The target is an ASCH domain-containing protein from Actinomycetes.

Target sequence: MTERRINIRKPYFDLIKNGVKTVEVRVGYPGMRKIAAGQVLVFRSGDESCRTEVVKVVEYPSFEAMADAEDIAAIGGDMGRGELLAACRDIYPPEKEALGVLAIHLRRPTT

Starting minibinder sequence: SRAEAERIMRELWEKHKGEIAKELKLSEKAAERDAKGLGAHDVFKDPEKAKKLTASEIVELIEFQ

Folding the sequences together gives this model.
């Protein structure tokens, strides 16, 4: 299984590392769509890293559809729905959202 | 330096922009925003390595940033 490195902002990195964040949100770039169940993702923030395993990837047509279906706390911790949507839209303007919204479900690997 | 890193990324963008945008399935305008920000990426701390980046490598950096 090939490892794949993925960068993430420090606050979200910390949420993954402490076990609160188990869902990562990305848009459907062609390379990102190759991520599937069983893939090891190594999240990086500065000199820190956190190894995870993809459980499943769920696609949504929009950030709103994702927020309706997913556990908001699993994505953003203490963030409310409105705050989460604003953060997503700040990172991914409408053309990028239109590629498809990917909810990447993660777990800690056993080893 | 930061100025050198940004000059290198600007040169890479001008050289590869059509292919980068096509691979990302974005307009050149949308892809340019992501590409212009890559000058801060660690790979640009080594100018000789950065100058050799291919369009596909730049696409990957954008996707997984």
């Amino acid at each position: 299984m090939t490892e794949r490195r993925i960068n993430i902002r420090k606050p979200y990195f910390d949420l993954i590392k402490n076990g609160v964040k188990t869902v990562e949100v990305r848009v459907g770039y062609p390379g990102m769509r190759k991520i599937a169940a069983g893939q090891v993702l190594v999240f990086r923030s500065g000199d820190e890293s956190c190894r995870t395993e993809v459980v499943k990837v769920v696609e949504y047509p929009s950030f709103e559809a994702m927020a309706d279906a997913e556990d908001i706390a699993a994505i953003g911790g203490d963030m409310g729905r409105g705050e989460l949507l604003a953060a997503c839209r700040d990172i991914y303007p409408p053309e990028k959202e239109a590629l498809g919204v990917l909810a990447i479900h993660l777990r800690r690997p056993t080893t | 330096s930061r100025a050198e890193a940004e000059r290198i990324m600007r040169e890479l963008w001008e050289k590869h922009k059509g292919e980068i945008a096509k691979e990302l399935k974005l307009s050149e305008k949308a892809a340019e925003r992501d590409a212009k920000g890559l000058g801060a990426h660690d790979v640009f701390k080594d100018p000789e390595k950065a100058k050799k980046l291919t369009a596909s490598e730049i696409v990957e950096l954008i996707e997984f940033q």

All structures and binding effects described here are computed predictions, not experimental measurements.

Round 1 mutates binder Leu26 to Ile and is predicted to improve binding. This loop residue keeps its contacts with target Glu95, Lys96 and Leu99 and now also reaches Tyr29. Isoleucine branches next to the backbone, which may steady the loop in a shape suited to this patch. The variant becomes the current lead.

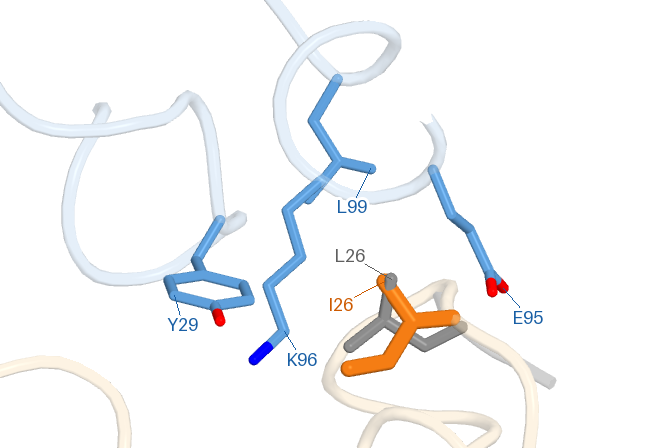
Binder Leu26 to Ile, with the old side chain in gray, the new one in orange, and target Tyr29, Glu95, Lys96 and Leu99 in blue. Dashes in these pictures mark polar contacts in a single prediction; the text follows the consensus of the predictions, so the two can differ.

Round 2 combines Gly18 to Glu, Lys25 to Gly and Ile26 to Leu, and computed binding goes down sharply. Position 18, in helix 1, has no stable target contact either way. Lys25 rests against target Pro30, whereas glycine only grazes Leu99, and Leu26 gives up target Tyr29. A looser loop with less contact surface is a plausible cause, and the lead is unchanged.

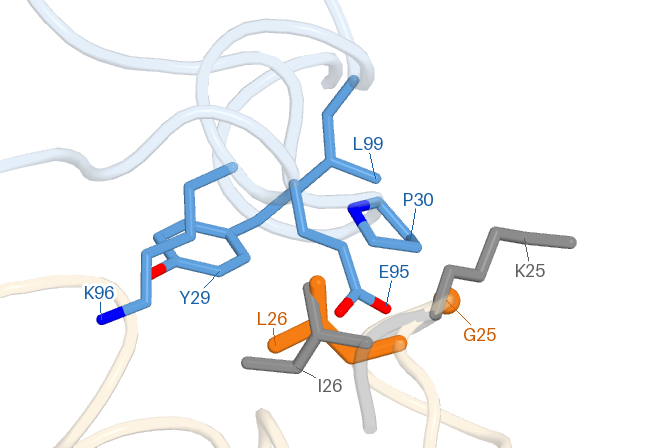
Ile26 to Leu and Lys25 to Gly, with target Tyr29, Pro30, Glu95, Lys96 and Leu99.

Round 3 introduces Ala30 to Val, Gly39 to Ala and Glu60 to Asp, and the modelled interaction gets stronger. In helix 2, valine sits against target Glu95 and Lys96, which alanine hardly reaches, while position 39 forms no steady contact. In helix 4, Asp60 preserves the salt bridge to target Arg4. Elsewhere, binder Glu63 gains a hydrogen bond to the backbone of target Met32, and Ile26 loses contact with target Tyr29. Fuller packing and the new bond may both help, though no single mutation can be credited. All three are carried forward.

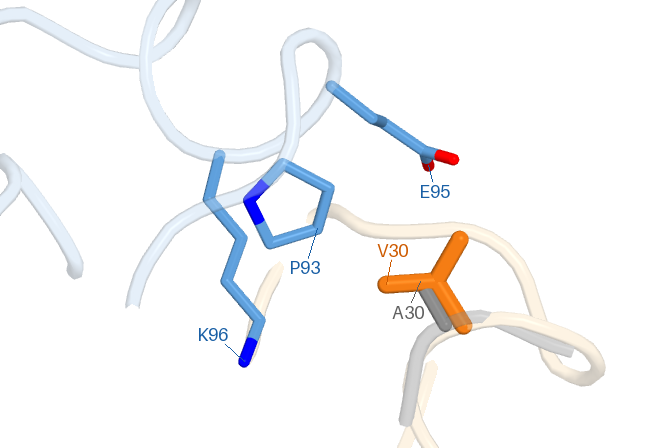
Ala30 to Val, with target Pro93, Glu95 and Lys96.

Round 4 changes His16 to Phe, Gly37 to Gln and His41 to Gln, with a positive predicted effect. Positions 16 and 37, in helices 1 and 2, make no lasting contact before or after, and loop residue 41 still just brushes target Asn7. The contacts do not explain the gain, although replacing a helical glycine might stabilize the binder's fold. These mutations join the current lead.

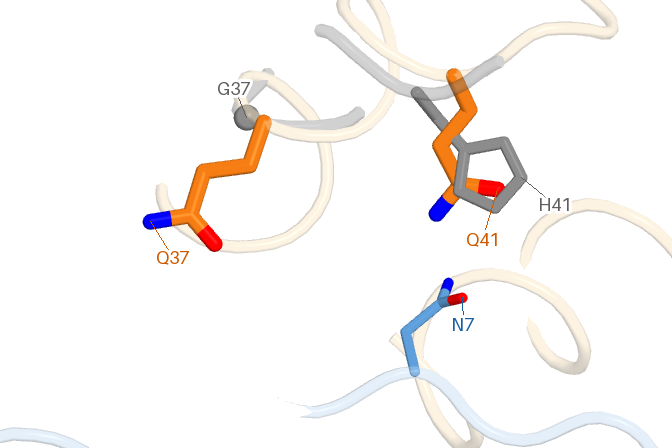
His41 to Gln and Gly37 to Gln, with target Asn7.

Round 5, with Leu24 to Ser, Phe64 to Tyr and Gln65 to Asp, is predicted to bind far worse. In the lead, Leu24 in helix 1 lies against target Tyr29, and the terminal Gln65 hydrogen-bonds through its backbone to target Arg26. Phe64, in helix 4, nestles among target Arg4, Ile6, Met32 and Ile35 and forms a backbone hydrogen bond with Asn7. The variant cannot be placed reliably, so its contacts are unknown. Added polarity at largely nonpolar contacts may be responsible, and the mutations are dropped.

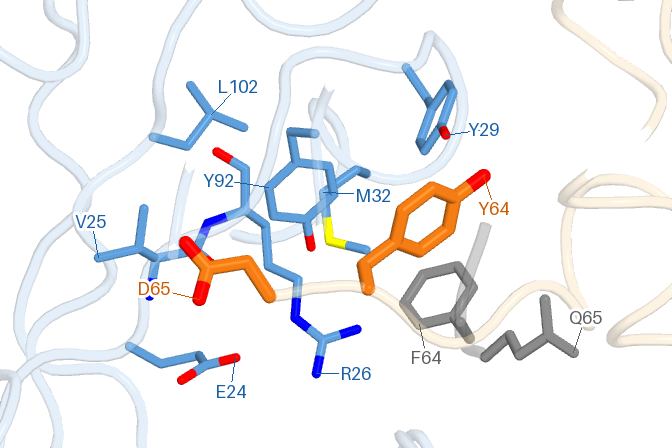
Phe64 to Tyr and Gln65 to Asp, overlaid on the lead's pose, with target Glu24, Val25, Arg26, Tyr29, Met32, Tyr92 and Leu102.

In round 6, Ser27 to Glu is predicted to impair binding. This loop serine hydrogen-bonds to target Glu95 through both backbone and side chain, while glutamate holds no steady contact. The likely reason is that a small hydrogen-bond donor gives way to a negative charge beside an acidic partner. Ser27 stays.

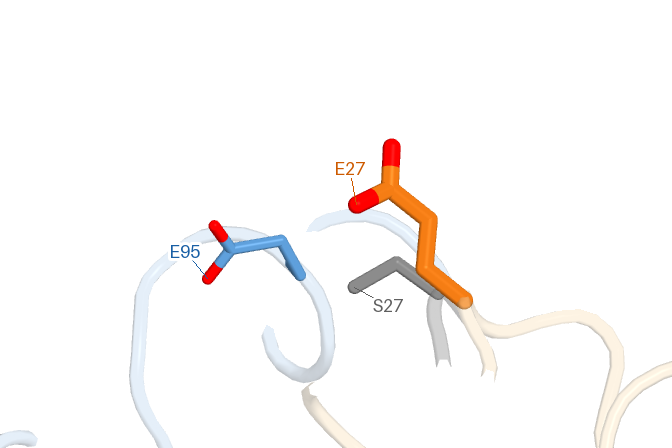
Ser27 to Glu, with target Glu95.

Round 7 tests Val30 to Tyr, Glu63 to Leu and Phe64 to Tyr, and the modelled interaction gets much weaker. The lead's Glu63 lies against target Tyr29 and Gly31 and hydrogen-bonds to the backbone of Gly31 and Met32. A leucine side chain cannot make those bonds, and tyrosine may crowd the space that Val30 fills. With no dependable binding pose for the variant, these causes remain conjecture. None of the mutations is kept.

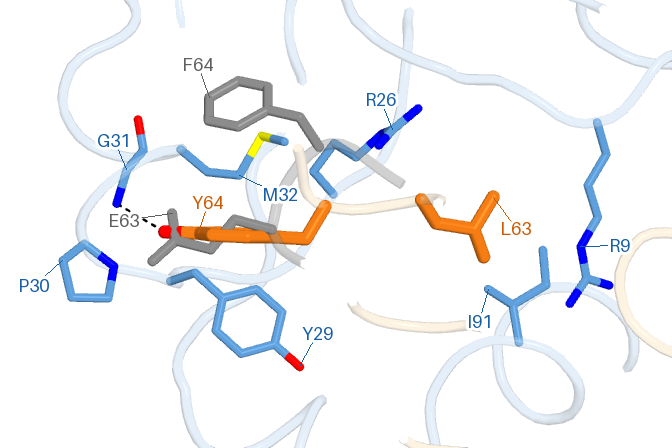
Phe64 to Tyr and Glu63 to Leu, with target Arg9, Arg26, Tyr29, Pro30, Gly31, Met32 and Ile91.

Round 8 mutates Ile26 to Glu, Asp60 to Tyr and Glu63 to Phe, and the predicted effect is strongly negative. The variant's position on the target is uncertain. In the lead's arrangement, Glu26 would bring a like charge next to target Glu95, and the aromatic rings would replace the carboxylates that engage target Arg4 and the Gly31 and Met32 backbone. Any of these could contribute, and the lead stands.

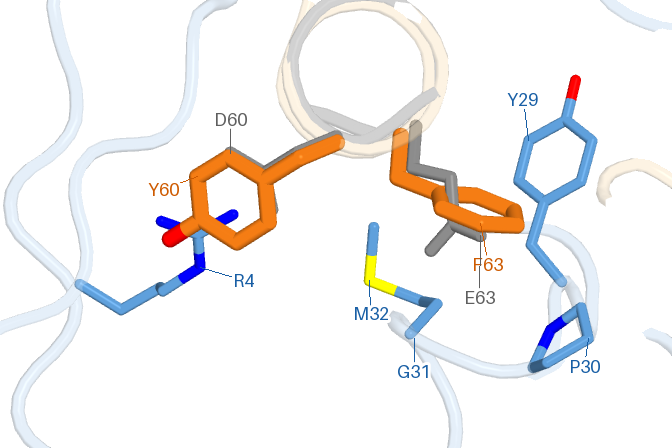
Glu63 to Phe and Asp60 to Tyr, overlaid on the lead's pose, with target Arg4, Tyr29, Pro30, Gly31 and Met32.

Round 9 brings together Asp60 to Tyr, Glu63 to Asp and Phe64 to Glu, and computed binding falls steeply. No trustworthy pose emerges. Tyrosine cannot form the salt bridge to target Arg4, aspartate may be too short to reach the backbone that Glu63 bonds to, and Glu64 would put a charge near the target's nonpolar Ile6, Met32 and Ile35. These effects cannot be separated, and the variant is discarded.

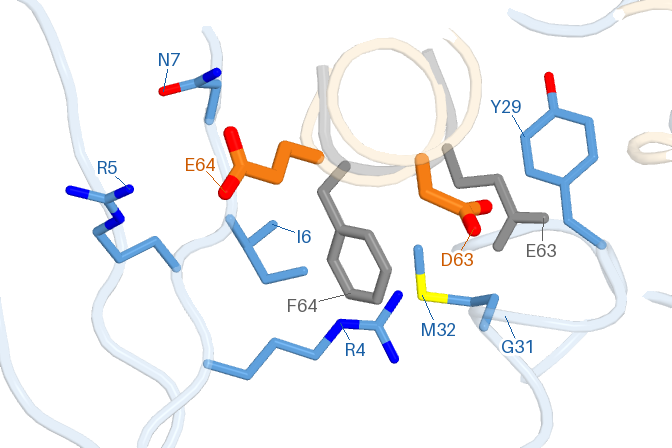
Phe64 to Glu and Glu63 to Asp, with target Arg4, Arg5, Ile6, Asn7, Tyr29, Gly31 and Met32.

In round 10, Phe64 to Ser leaves predicted binding about the same. Serine loses the ring's contacts with target Arg4, Met32 and Ile35, but still touches Ile6, keeps the backbone bond with Asn7 and adds a hydrogen bond to the Arg5 backbone. The salt bridge with target Arg4 passes from binder Asp60 to Glu63. The new polar contacts appear to offset the lost packing, suggesting that the ring is not essential. The lead nonetheless keeps Phe64.

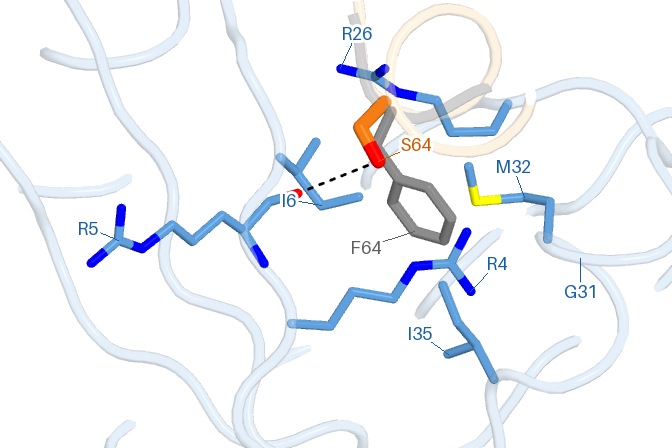
Phe64 to Ser, with target Arg4, Arg5, Ile6, Arg26, Gly31, Met32 and Ile35.

Round 11 changes Ile26 to Phe, Glu63 to Tyr and Gln65 to Asp, and is predicted to impair binding severely. The modelled complex is too uncertain to yield contacts. Phenylalanine may fit poorly against target Glu95, Lys96 and Leu99, tyrosine is unlikely to reproduce Glu63's bonds to the target backbone, and aspartate adds charge to the residue that meets target Arg26. The current lead is retained.

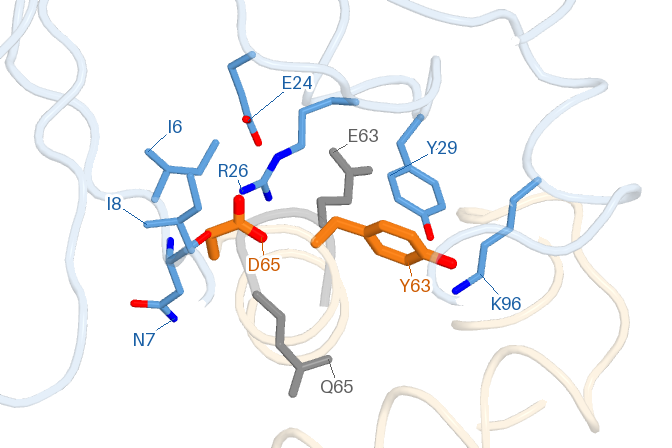
Glu63 to Tyr and Gln65 to Asp, overlaid on the lead's pose, with target Ile6, Asn7, Ile8, Glu24, Arg26, Tyr29 and Lys96.

Round 12 applies Phe16 to Tyr, Val30 to Ala and Gln41 to Leu, and computed binding goes down. Residue 16 still has no stable contact, and residue 41 still skims target Asn7, but alanine retreats to a marginal contact with target Glu95 and Lys96. Binder Ile26 regains target Tyr29, and binder Arg33 gains a hydrogen bond to the backbone of target Ile91, evidently without making up the loss. Together with round 3, this suggests that valine's bulk helps, though neither round isolates it. The mutations are not adopted.

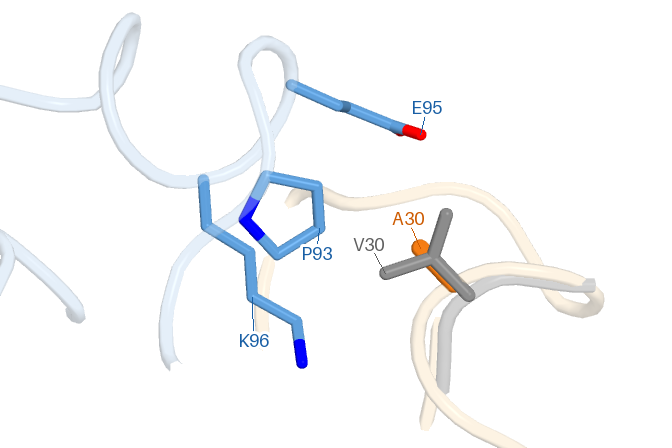
Val30 to Ala, with target Pro93, Glu95 and Lys96.

Round 13 tests Ile26 to Leu alone, and the variant is predicted to bind worse. Both isomers contact target Glu95, Lys96 and Leu99, so their partners do not explain the difference. Isoleucine is favored here even without the target Tyr29 contact seen in round 1, which points toward side-chain shape or loop conformation. Ile26 remains.

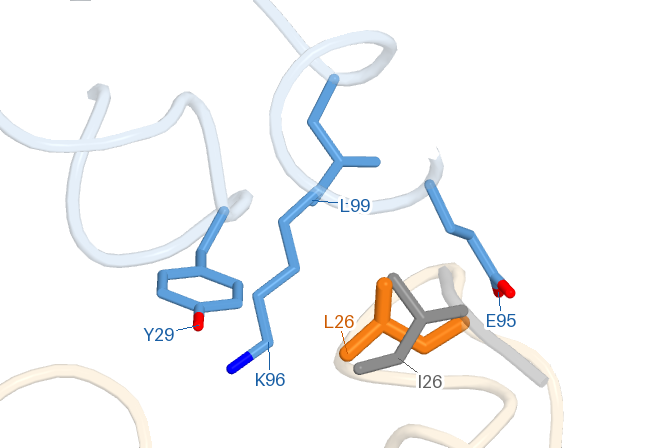
Ile26 to Leu, with target Tyr29, Glu95, Lys96 and Leu99.

Round 14 combines Leu24 to Tyr, Val30 to Pro and Phe64 to Leu, with a large negative predicted effect. All three alter packing residues, which in the lead face target Tyr29, the Glu95 and Lys96 pair, and the patch around Ile6, respectively. No reliable placement is found for the variant. Proline may distort helix 2, but its share of the loss is unknown, and the lead carries on unchanged.

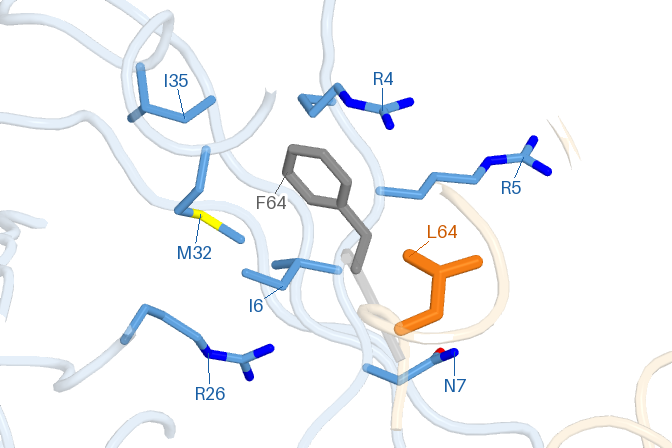
Phe64 to Leu, overlaid on the lead's pose, with target Arg4, Arg5, Ile6, Asn7, Arg26, Met32 and Ile35.

In round 15, Gly18 to Asn, Ile26 to Leu and Asp60 to Glu weaken the modelled interaction. Position 18 again has no steady contact, and Glu60 keeps the salt bridge to target Arg4. However, Leu26 no longer reaches target Leu99, and Glu63 loses its bond to the target Met32 backbone. That bond arrives alongside Asp60 in round 3, so the shorter acid may help position Glu63, although Leu26 alone could account for the decline. The variant is set aside.

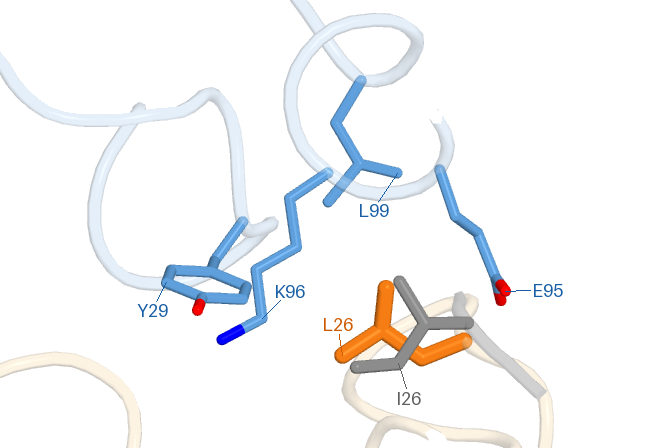
Ile26 to Leu, shown beside target Tyr29, Glu95, Lys96 and Leu99.

Round 16 mutates Gln65 to Thr, and the predicted effect is negative. The terminal residue's backbone hydrogen bond to target Arg26 persists, so the contacts offer no explanation. Gln65 is kept.

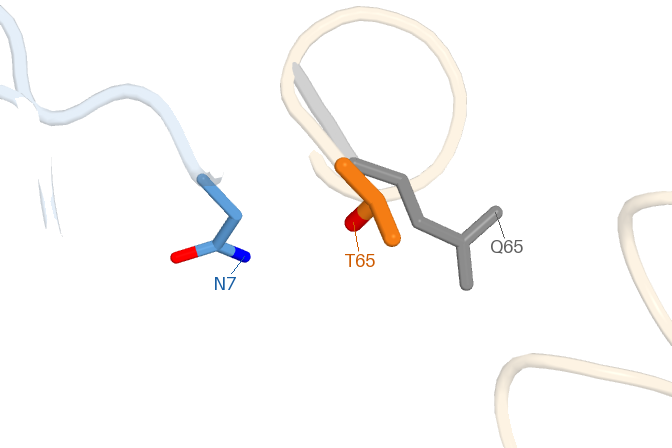
Gln65 to Thr, with target Asn7.

Round 17 introduces Leu24 to Ile, Ile26 to Met and Arg33 to Ala, and is predicted to impair binding. Residue 24 still meets target Tyr29, residue 26 still meets Glu95, Lys96 and Leu99, and residue 33 in helix 2 has no stable contact in either design. The losses fall on neighbors: binder Ser27 loses its side-chain bond to target Glu95, and Val30 comes away from Glu95 and Lys96. The new side chains may shift the loop and the adjoining helix, and they are not retained.

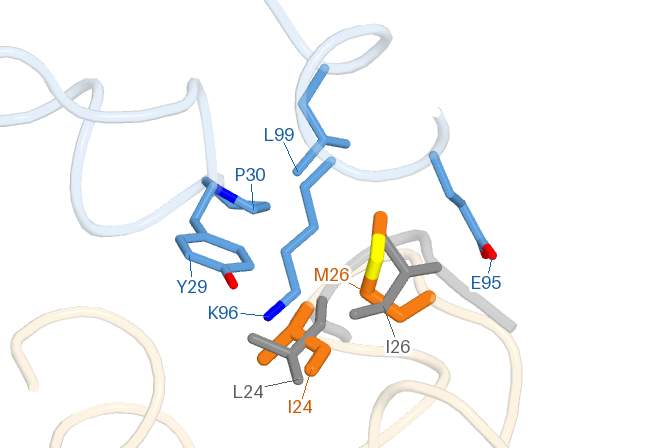
Ile26 to Met and Leu24 to Ile, with target Tyr29, Pro30, Glu95, Lys96 and Leu99.

The best design overall is the lead from round 4, carrying His16 to Phe, Leu26 to Ile, Ala30 to Val, Gly37 to Gln, Gly39 to Ala, His41 to Gln and Glu60 to Asp. It is predicted to bind far better than the starting design, and its interface is modelled with confidence.

Final sequence: SRAEAERIMRELWEKFKGEIAKELKISEKVAERDAKQLAAQDVFKDPEKAKKLTASEIVDLIEFQ

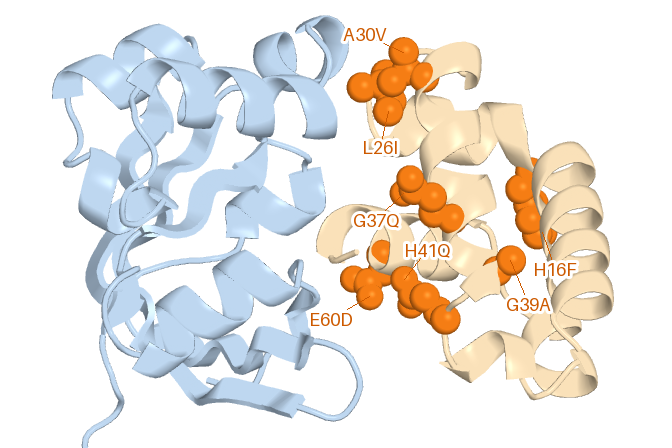
The final complex, with the target in pale blue, the binder in pale orange, and side chains that differ from the start as orange spheres.

The predictions favor a binder that holds this target through two regions. In the first, binder Leu24 and Lys25 cover target Tyr29 and Pro30, while compact, branched side chains face the helix bearing target Glu95, Lys96 and Leu99. Isoleucine is preferred to leucine at position 26, and valine probably to alanine at 30. Position 27 suits a small hydrogen-bond donor, serine, facing target Glu95, and binder Asp34, which is never varied, pairs with target Lys96.

In the second region, the predictions favor an acid at binder position 60, probably aspartate, for target Arg4, and glutamate at 63 for the backbone of target Gly31 and Met32. Position 64 bonds through its backbone to target Asn7 and accepts either phenylalanine's packing or serine's hydrogen bonding. At 65, whose backbone meets target Arg26, glutamine is preferred to threonine. The predictions argue against glutamate at 27 and, less directly, against glycine at 25, proline or tyrosine at 30, and replacing Glu63, since those changes occur only in combinations. Above all, they disfavor changing several contact residues at once to side chains of very different size or polarity.